Interviewer: A phenylalanine stands out just before the target's Ala-Gly-Gly tail. The target is the small subunit of molybdopterin converting factor from Actinomycetes, and the binder is an antibody Fv.

The target sequence is: MAVVTVRYWAGAKRAAGVDHEMLAADTVGRLRAVLAERPALLQLSVVASFLVDGQRAHDTTALGDGAEVDVLPPFAGG

The starting design is: VH: EVQLVQSGAEVKKPGSSVKVSCKASGGSSIDIDVSWVRQAPGQGLEWMGVIDILFDIKNYAQKFQGRVTITADESTSTAYMELSSLRSEDTAVYYCAREFLDLDEGETEIYWGQGTLVTVSS VL: NFMLTQPHSVSESPGKTVTISCTRSSGSIGFNFLQWYQQRPGSAPTTVIYDDDKRQSGVPDRFSGSIDSSSNSASLTISGLKTEDEADYYCQSIDYFILYAVFGGGTKLTVL

The predicted pose of the binder on its target:
Amino acid sequence: MAVVTVRYWAGAKRAAGVDHEMLAADTVGRLRAVLAERPALLQLSVVASFLVDGQRAHDTTALGDGAEVDVLPPFAGG
Amino acid sequence: EVQLVQSGAEVKKPGSSVKVSCKASGGSSIDIDVSWVRQAPGQGLEWMGVIDILFDIKNYAQKFQGRVTITADESTSTAYMELSSLRSEDTAVYYCAREFLDLDEGETEIYWGQGTLVTVSS
Amino acid sequence: NFMLTQPHSVSESPGKTVTISCTRSSGSIGFNFLQWYQQRPGSAPTTVIYDDDKRQSGVPDRFSGSIDSSSNSASLTISGLKTEDEADYYCQSIDYFILYAVFGGGTKLTVL
């Protein structure tokens, strides 16, 4: 099980209550499920996009130890 | 650093359609989403809709549902807004607003295009 | 659905401080993030504040944003007013769960 750094952006920061945290997950899909277990993050987990080390990711994307994951709400302004 | 250039002004007849483009260039930030906003003469800003470029997820304001289509072409960094069944009340300046992420600086940046005047007249 | 209400106009002298309010009609102001945009006459909007209180790159630190849960409002504060700050200012709130955004009606700032 990889330990990854999760960084939150825009409304995701408010929902998470922190700018970043360390979480254990071996895929993006597993990480989405971990987020969904916390009531404050459930709605975000459904709509969020993920970057892994700056690259667009899908639920099947594998996570390695020390990976940086960015959690992006689908829309932040404009 | 990022520059947004929209297509030129258009004069349209009632009942026709218009398609406005918004091309991004410059910078190395990650292009996240595109919103379309319009402003009728002497009025405020009115939100029309958004596309999340990464996952091609979109939503439109209820007022425009059924008449607006927002699309993006990642290969050209160009977004489009098409508005159909035009009427005189659609005369406005149409803006794109695009969100970019700077992962190194930890910053979000929202840039605006120069605007495209669409005039609907008989 | 909710509305954001801004005063139609505010004015203040150069060097002074002005605050522009943005009040949400229903639901908590803190539920969504607040953005602030500046629009000079004849120009496209530019971004001043994103995520409630963060300045976009290149925006002077005399611009600040804040949220007041008790009045259910957001505020844009401009200190050390300059004549170049004369513009229309719009707040925007975003509901990213349903992918919808709302603009305030705009406030004309006059620097006298």
């Amino acid at each position: 099980m990889a330990v990854v750094t999760v960084r939150y952006w825009a409304g995701a920061k408010r929902a998470a209550g922190v700018d970043h945290e360390m979480l254990a997950a071996d895929t993006v899909g597993r990480l989405r499920a971990v987020l969904a277990e916390r009531p404050a993050l459930l709605q975000l987990s459904v709509v969020a996009s993920f970057l892994v080390d700056g690259q667009r990711a899908h639920d099947t994307t594998a996570l390695g130890d020390g990976a940086e994951v960015d959690v992006l709400p689908p829309f932040a302004g404009g | 650093e990022v520059q947004l250039v929209q297509s030129g002004a258009e004069v349209k007849k009632p009942g026709s359609s218009v398609k406005v483009s918004c091309k991004a260039s410059g910078g190395s930030s990650i292009d996240i989403d595109v919103s379309w906003v319009r402003q009728a003469p002497g009025q405020g800003l009115e939100w029309m809709g958004v596309i999340d470029i990464l996952f091609d997820i979109k939503n439109y304001a209820q007022k425009f549902q059924g008449r607006v289509t927002i699309t993006a072409d990642e290969s050209t960094s160009t977004a489009y807004m098409e508005l159909s069944s035009l009427r005189s009340e659609d005369t406005a300046v149409y803006y794109c607003a695009r969100e970019f992420l700077d992962l190194d600086e930890g910053e979000t940046e929202i840039y605006w295009g120069q605007g495209t005047l669409v005039t609907v007249s008989s | 659905n909710f509305m954001l209400t801004q005063p139609h106009s505010v004015s203040e002298s150069p060097g002074k401080t002005v605050t522009i309010s943005c009040t949400r009609s229903s639901g908590s102001i803190g539920f969504n993030f607040l953005q602030w945009y500046q629009q000079r006459p004849g120009s496209a909007p530019t971004t001043v504040i994103y995520d409630d209180d963060k300045r976009q790159s290149g925006v002077p630190d005399r611009f600040s944003g804040s949220i007041d849960s008790s009045s259910n409002s957001a505020s844009l504060t401009i200190s050390g007013l300059k004549t170049e700050d004369e513009a229309d200012y719009y707040c925007q709130s975003i509901d990213y769960f349903i992918l919808y955004a709302v603009f305030g009606g705009g406030t004309k700032l006059t620097v006298l």

How is that phenylalanine held?

Designer: F75 lies between VH and VL, which also grip the tail, A76 to G78. Binder residues always carry a VH or VL label here, unlabelled residues are the target's, and numbering is sequential along each chain. All structures and binding effects are computed predictions, not laboratory measurements.

Interviewer: VH D33, in CDR-H1, rests against F75. Does VH D33M help or harm binding?

Designer: It harms predicted binding badly, so we keep the aspartate. No reliable pose emerges, which leaves the cause unclear.

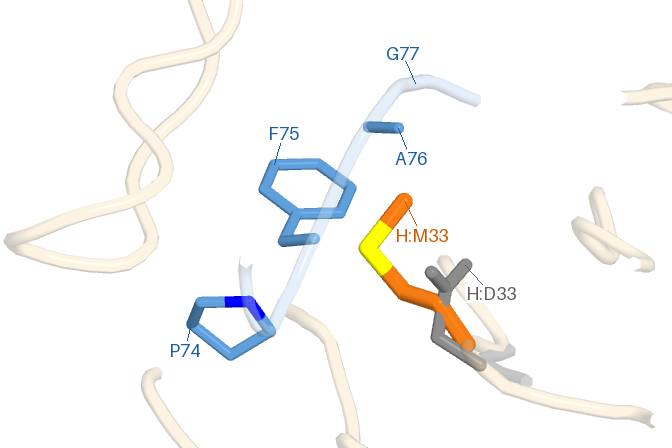
VH D33M is overlaid on the earlier pose, with the old side chain gray, the new one orange and target residues P74 to G77 blue. Only one of the repeated predictions is pictured each time, with dashes for its possible hydrogen bonds; only those that persist from model to model count as bonds in the text.

Interviewer: VL G30, in CDR-L1, makes a backbone hydrogen bond to R14. Does VL G30N leave binding better or worse?

Designer: Worse, by prediction, and it is dropped. The binder's placement is uncertain, but losing glycine's flexibility may strain the loop.

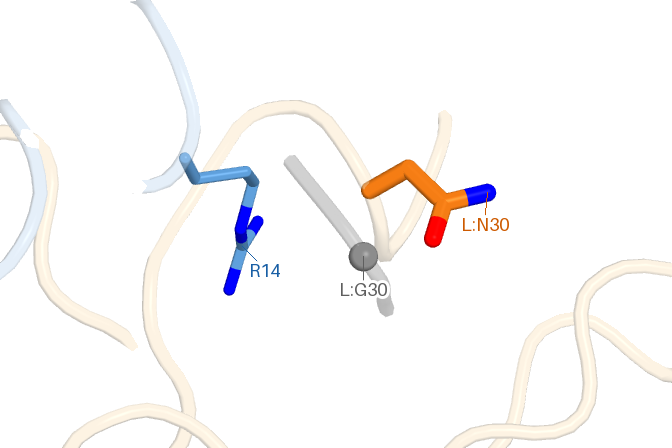
VL G30N is shown with target R14.

Interviewer: Evaluate VH D33W, VL Y96F and VL L99F together. VH D33 touches F75. In CDR-L3, VL Y96 contacts G11 and P73 and hydrogen-bonds to the G11 backbone, while VL L99 meets P74 and F75.

Designer: Computed affinity hardly changes, so none is kept. VH W33 spans F75 to G78, VL F96 shifts to Q43, L44, V47 and P74, and VL F99 adds V47. These gains may offset the lost G11 bond. Since tryptophan fits in this combination, size alone seems unlikely to explain the methionine result.

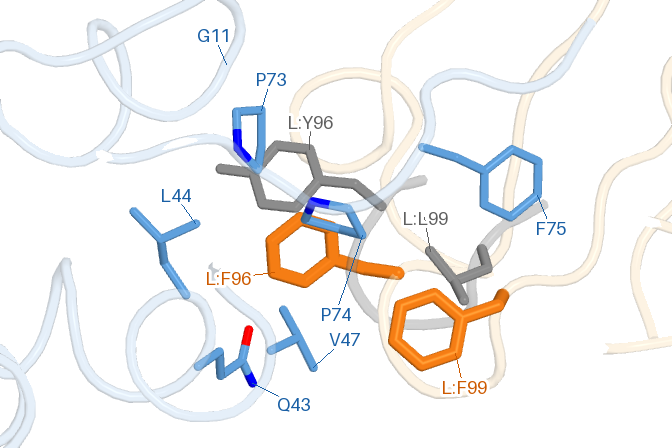
VL Y96F and VL L99F appear with target G11, Q43, L44, V47 and P73 to F75.

Interviewer: VH S35, in CDR-H1, touches the terminal G78. Is VH S35H predicted to bind more strongly?

Designer: No, it is predicted to bind more weakly, and serine stays. There is no dependable pose, though a ring could crowd the end of the tail.

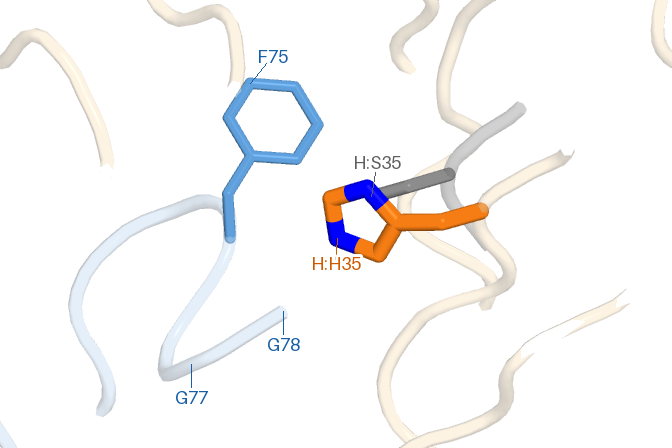
VH S35H is shown with target F75, G77 and G78.

Interviewer: Return to VL G30 and its backbone bond to R14. Is binding better with VL G30D?

Designer: No, it is modelled as about the same, so glycine remains. The backbone bond survives. Perhaps a negative charge near R14 compensates for losing glycine, as neutral asparagine cannot.

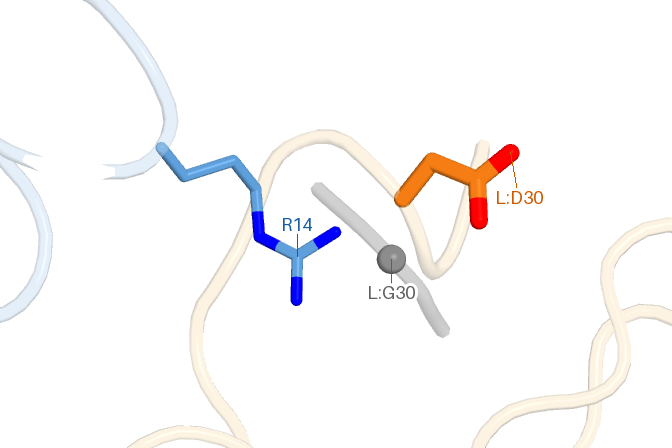
VL G30D appears beside target R14.

Interviewer: VL I94, in CDR-L3, lies against F75, A76 and G77. Is VL I94L an upgrade or a downgrade?

Designer: A sideways move in the predictions, and not adopted. Leucine keeps A76 and G77 but loses F75, suggesting that this particular contact contributes little.

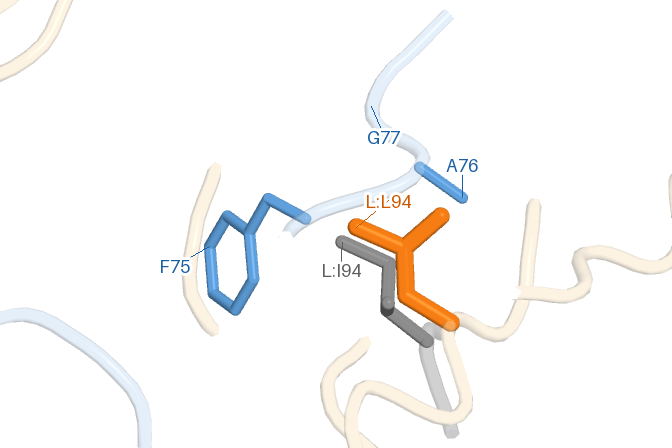
VL I94L is shown with target F75, A76 and G77.

Interviewer: VH G106, in CDR-H3, only grazes R7 and W9. Tell me plainly whether VH G106Y helps or harms.

Designer: It helps predicted binding greatly, and this becomes the best design so far. Tyrosine lies against R7, W9 and D19 and hydrogen-bonds to the backbones of Y8 and D19, although VL F97 loses L44. The ring probably fills vacant space along the target's strand, where arginine and tryptophan offer broad surfaces, while the hydrogen bonds fix it in place.

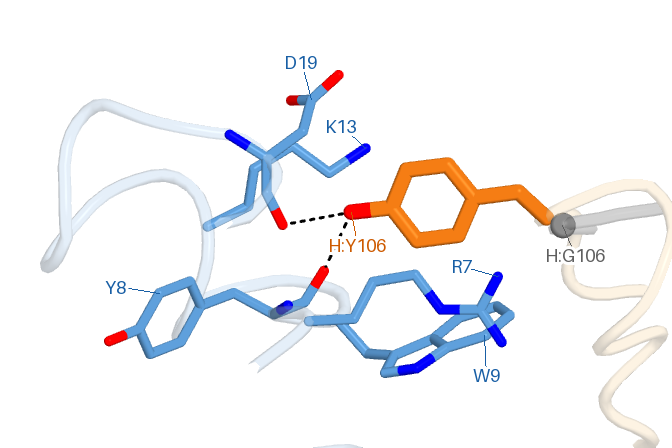
VH G106Y appears with target R7, Y8, W9, K13 and D19.

Interviewer: This round combines VH L54V, VH L101H and VH L103D. In CDR-H2, VH L54 touches R56 and makes a backbone hydrogen bond to it. In CDR-H3, VH L101 contacts W9 and L72, while VH L103 contacts W9 and L51, with a backbone bond to R7. Better or worse than the best design so far?

Designer: Far worse, as computed, and all are discarded. The pose is unresolved. Putting polar or charged groups against the hydrophobic patch around W9 is plausibly costly, but no single mutation can be blamed.

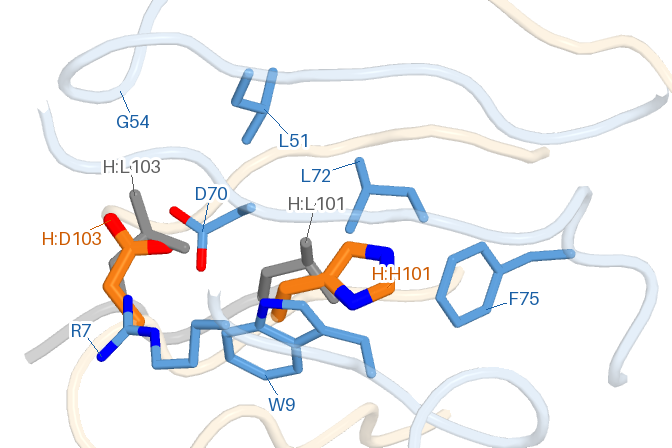
VH L103D and VH L101H are overlaid on the earlier pose near target R7, W9, L51 and L72.

Interviewer: Take VH L54 alone, lying against R56. What does VH L54Q do to affinity?

Designer: Predicted affinity decreases, so leucine stays. Glutamine still touches R56 and hydrogen-bonds to it. Polar contacts appear elsewhere, while VH W112 loses G78. The contacts don't clearly explain the decline.

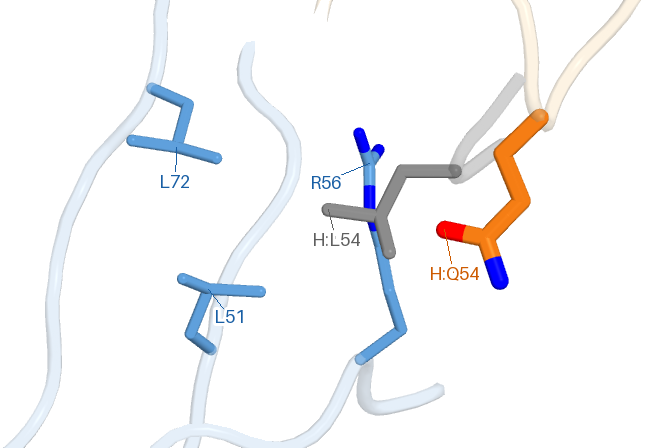
VH L54Q is shown with target L51, R56 and L72.

Interviewer: VH E99, in CDR-H3, just brushes A76 and G77. Is VH E99W predicted to bind more strongly?

Designer: No, it appears comparable and is not kept. Tryptophan covers A76 to G78, but VH I110 loses G77 and VL Y37 loses its hydrogen bond to G78. The tail seems to trade one set of partners for another.

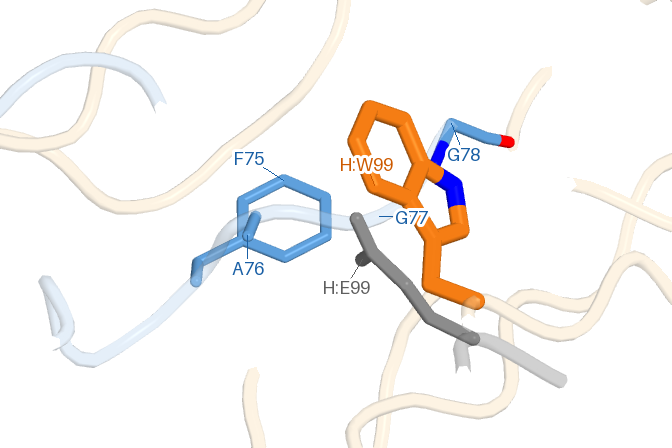
VH E99W appears with target residues F75 to G78.

Interviewer: VH V50, in CDR-H2, scarcely reaches F75. Does the antibody bind better with VH V50W?

Designer: No, expected binding is about the same, and valine remains. Tryptophan meets P74 and F75, but VH W112 and VL I94 lose tail contacts, possibly cancelling the gain.

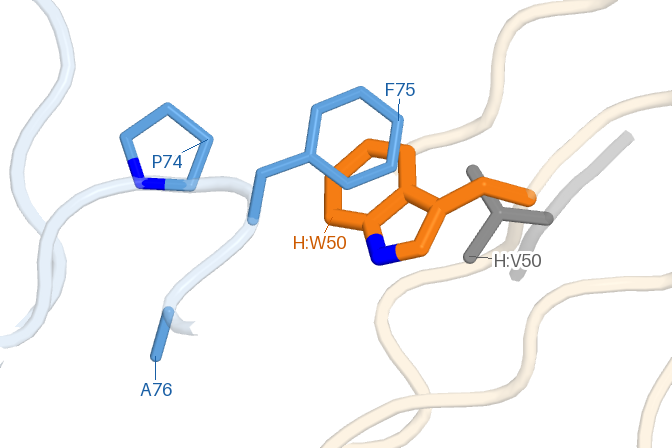
VH V50W is shown with target P74, F75 and A76.

Interviewer: VL F97, in CDR-L3, leans on Q43 in a target helix. Is VL F97L an upgrade or a downgrade?

Designer: Neither, by prediction, so we keep phenylalanine. Leucine also reaches Q43, suggesting that this contact needs no aromatic ring.

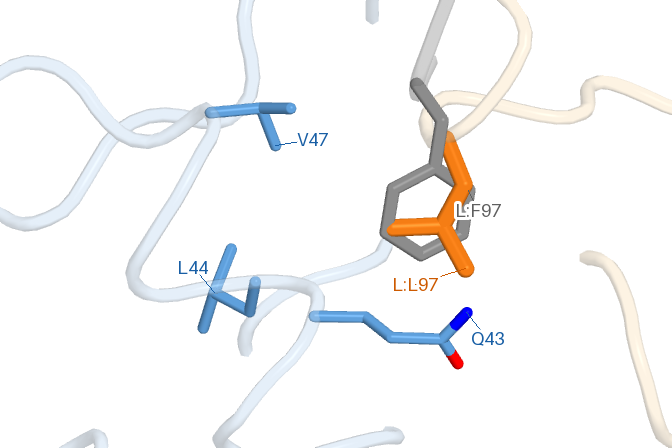
VL F97L appears with target Q43, L44 and V47.

Interviewer: VL F33, in CDR-L1, sits against G11 and R14. Does VL F33V help or harm?

Designer: It helps modelled binding and joins VH G106Y in the best design so far. Valine only skims A10 and G11. Meanwhile VH E99 gains G77 as VH I110 loses it, VH L101 gains F75, and VL D51 forms a salt bridge with K13. A smaller side chain may let its neighbours settle. That bridge also appears in variants that don't improve, so it is unlikely to be the whole explanation.

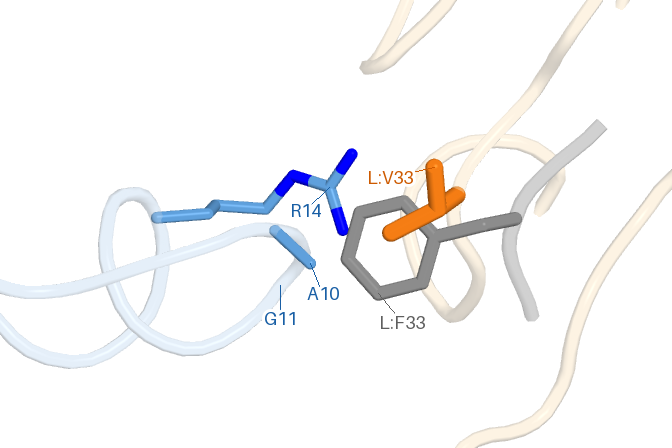
VL F33V is shown with target A10, G11 and R14.

Interviewer: VL I94 now touches A76 and G77. Does VL I94S leave binding better or worse?

Designer: Neither; predicted binding is about equal, and the variant is set aside. Serine makes only glancing contact with F75. VL Y96 gains L44 and VL F97 gains V46, perhaps balancing the contacts that CDR-H1 loses with F75 and A76.

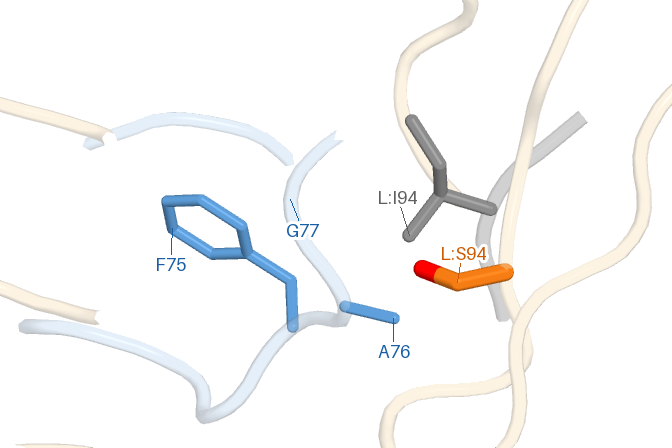
VL I94S appears with target F75, A76 and G77.

Interviewer: Evaluate VH I30L, VH D52N and VL I94S together. VH I30, in CDR-H1, hardly reaches L51 and G54. VH D52, in CDR-H2, grazes P74 and F75, and VL I94 contacts A76 and G77.

Designer: Computed affinity increases, and all three are carried forward. VH N52 rests on P74 and hydrogen-bonds to its backbone, VL S94 meets F75, and VH L30 only brushes L51. Unlike aspartate, asparagine can donate a hydrogen bond to the proline's carbonyl, which may matter. VL I94S alone is neutral, but neither VH mutation is isolated, so the credit belongs to the combination.

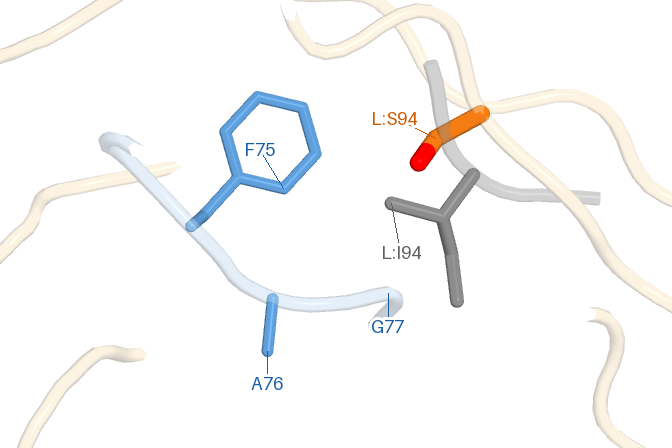
VL I94S, from the combined variant, is shown with target F75, A76 and G77.

Interviewer: Which design is best overall?

Designer: The one carrying VH I30L, VH D52N, VH G106Y, VL F33V and VL I94S. It is predicted to bind far better than the start, with a confidently modelled interface.

Its sequence is: VH: EVQLVQSGAEVKKPGSSVKVSCKASGGSSLDIDVSWVRQAPGQGLEWMGVINILFDIKNYAQKFQGRVTITADESTSTAYMELSSLRSEDTAVYYCAREFLDLDEYETEIYWGQGTLVTVSS VL: NFMLTQPHSVSESPGKTVTISCTRSSGSIGFNVLQWYQQRPGSAPTTVIYDDDKRQSGVPDRFSGSIDSSSNSASLTISGLKTEDEADYYCQSSDYFILYAVFGGGTKLTVL

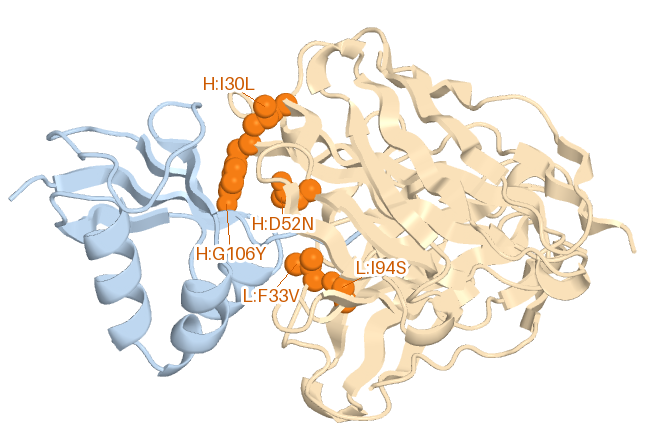
The final complex shows the target in pale blue and the binder in pale orange, with side chains that differ from the start as orange spheres.

Interviewer: What does this target want from a binder?

Designer: The predictions favor covering the strand around W9. Tyrosine at VH 106 is the clearest case, offering both a ring and hydrogen bonding, with leucines at VH 101 and VH 103 alongside it. From P74 through the tail, they favor polar partners for the backbone: VH D33, VH S35, VH N52, VH E99, VL Q35 and VL Q92. VH V50 and VL L99 supply hydrophobic contact with F75, while VL Y96 and VL F97 cover the helix around L44.

Near A10 and R14, valine is preferred to phenylalanine at VL 33. Acidic VL D51, VL D52 and VH E74 pair with K13, R14 and R56 respectively, though no round varies them.

The predictions argue against methionine at VH 33, histidine at VH 35, glutamine at VH 54, asparagine at VL 30 and, tentatively, polar replacements for the CDR-H3 leucines. Simply adding larger rings around F75 and the tail brings no predicted gain.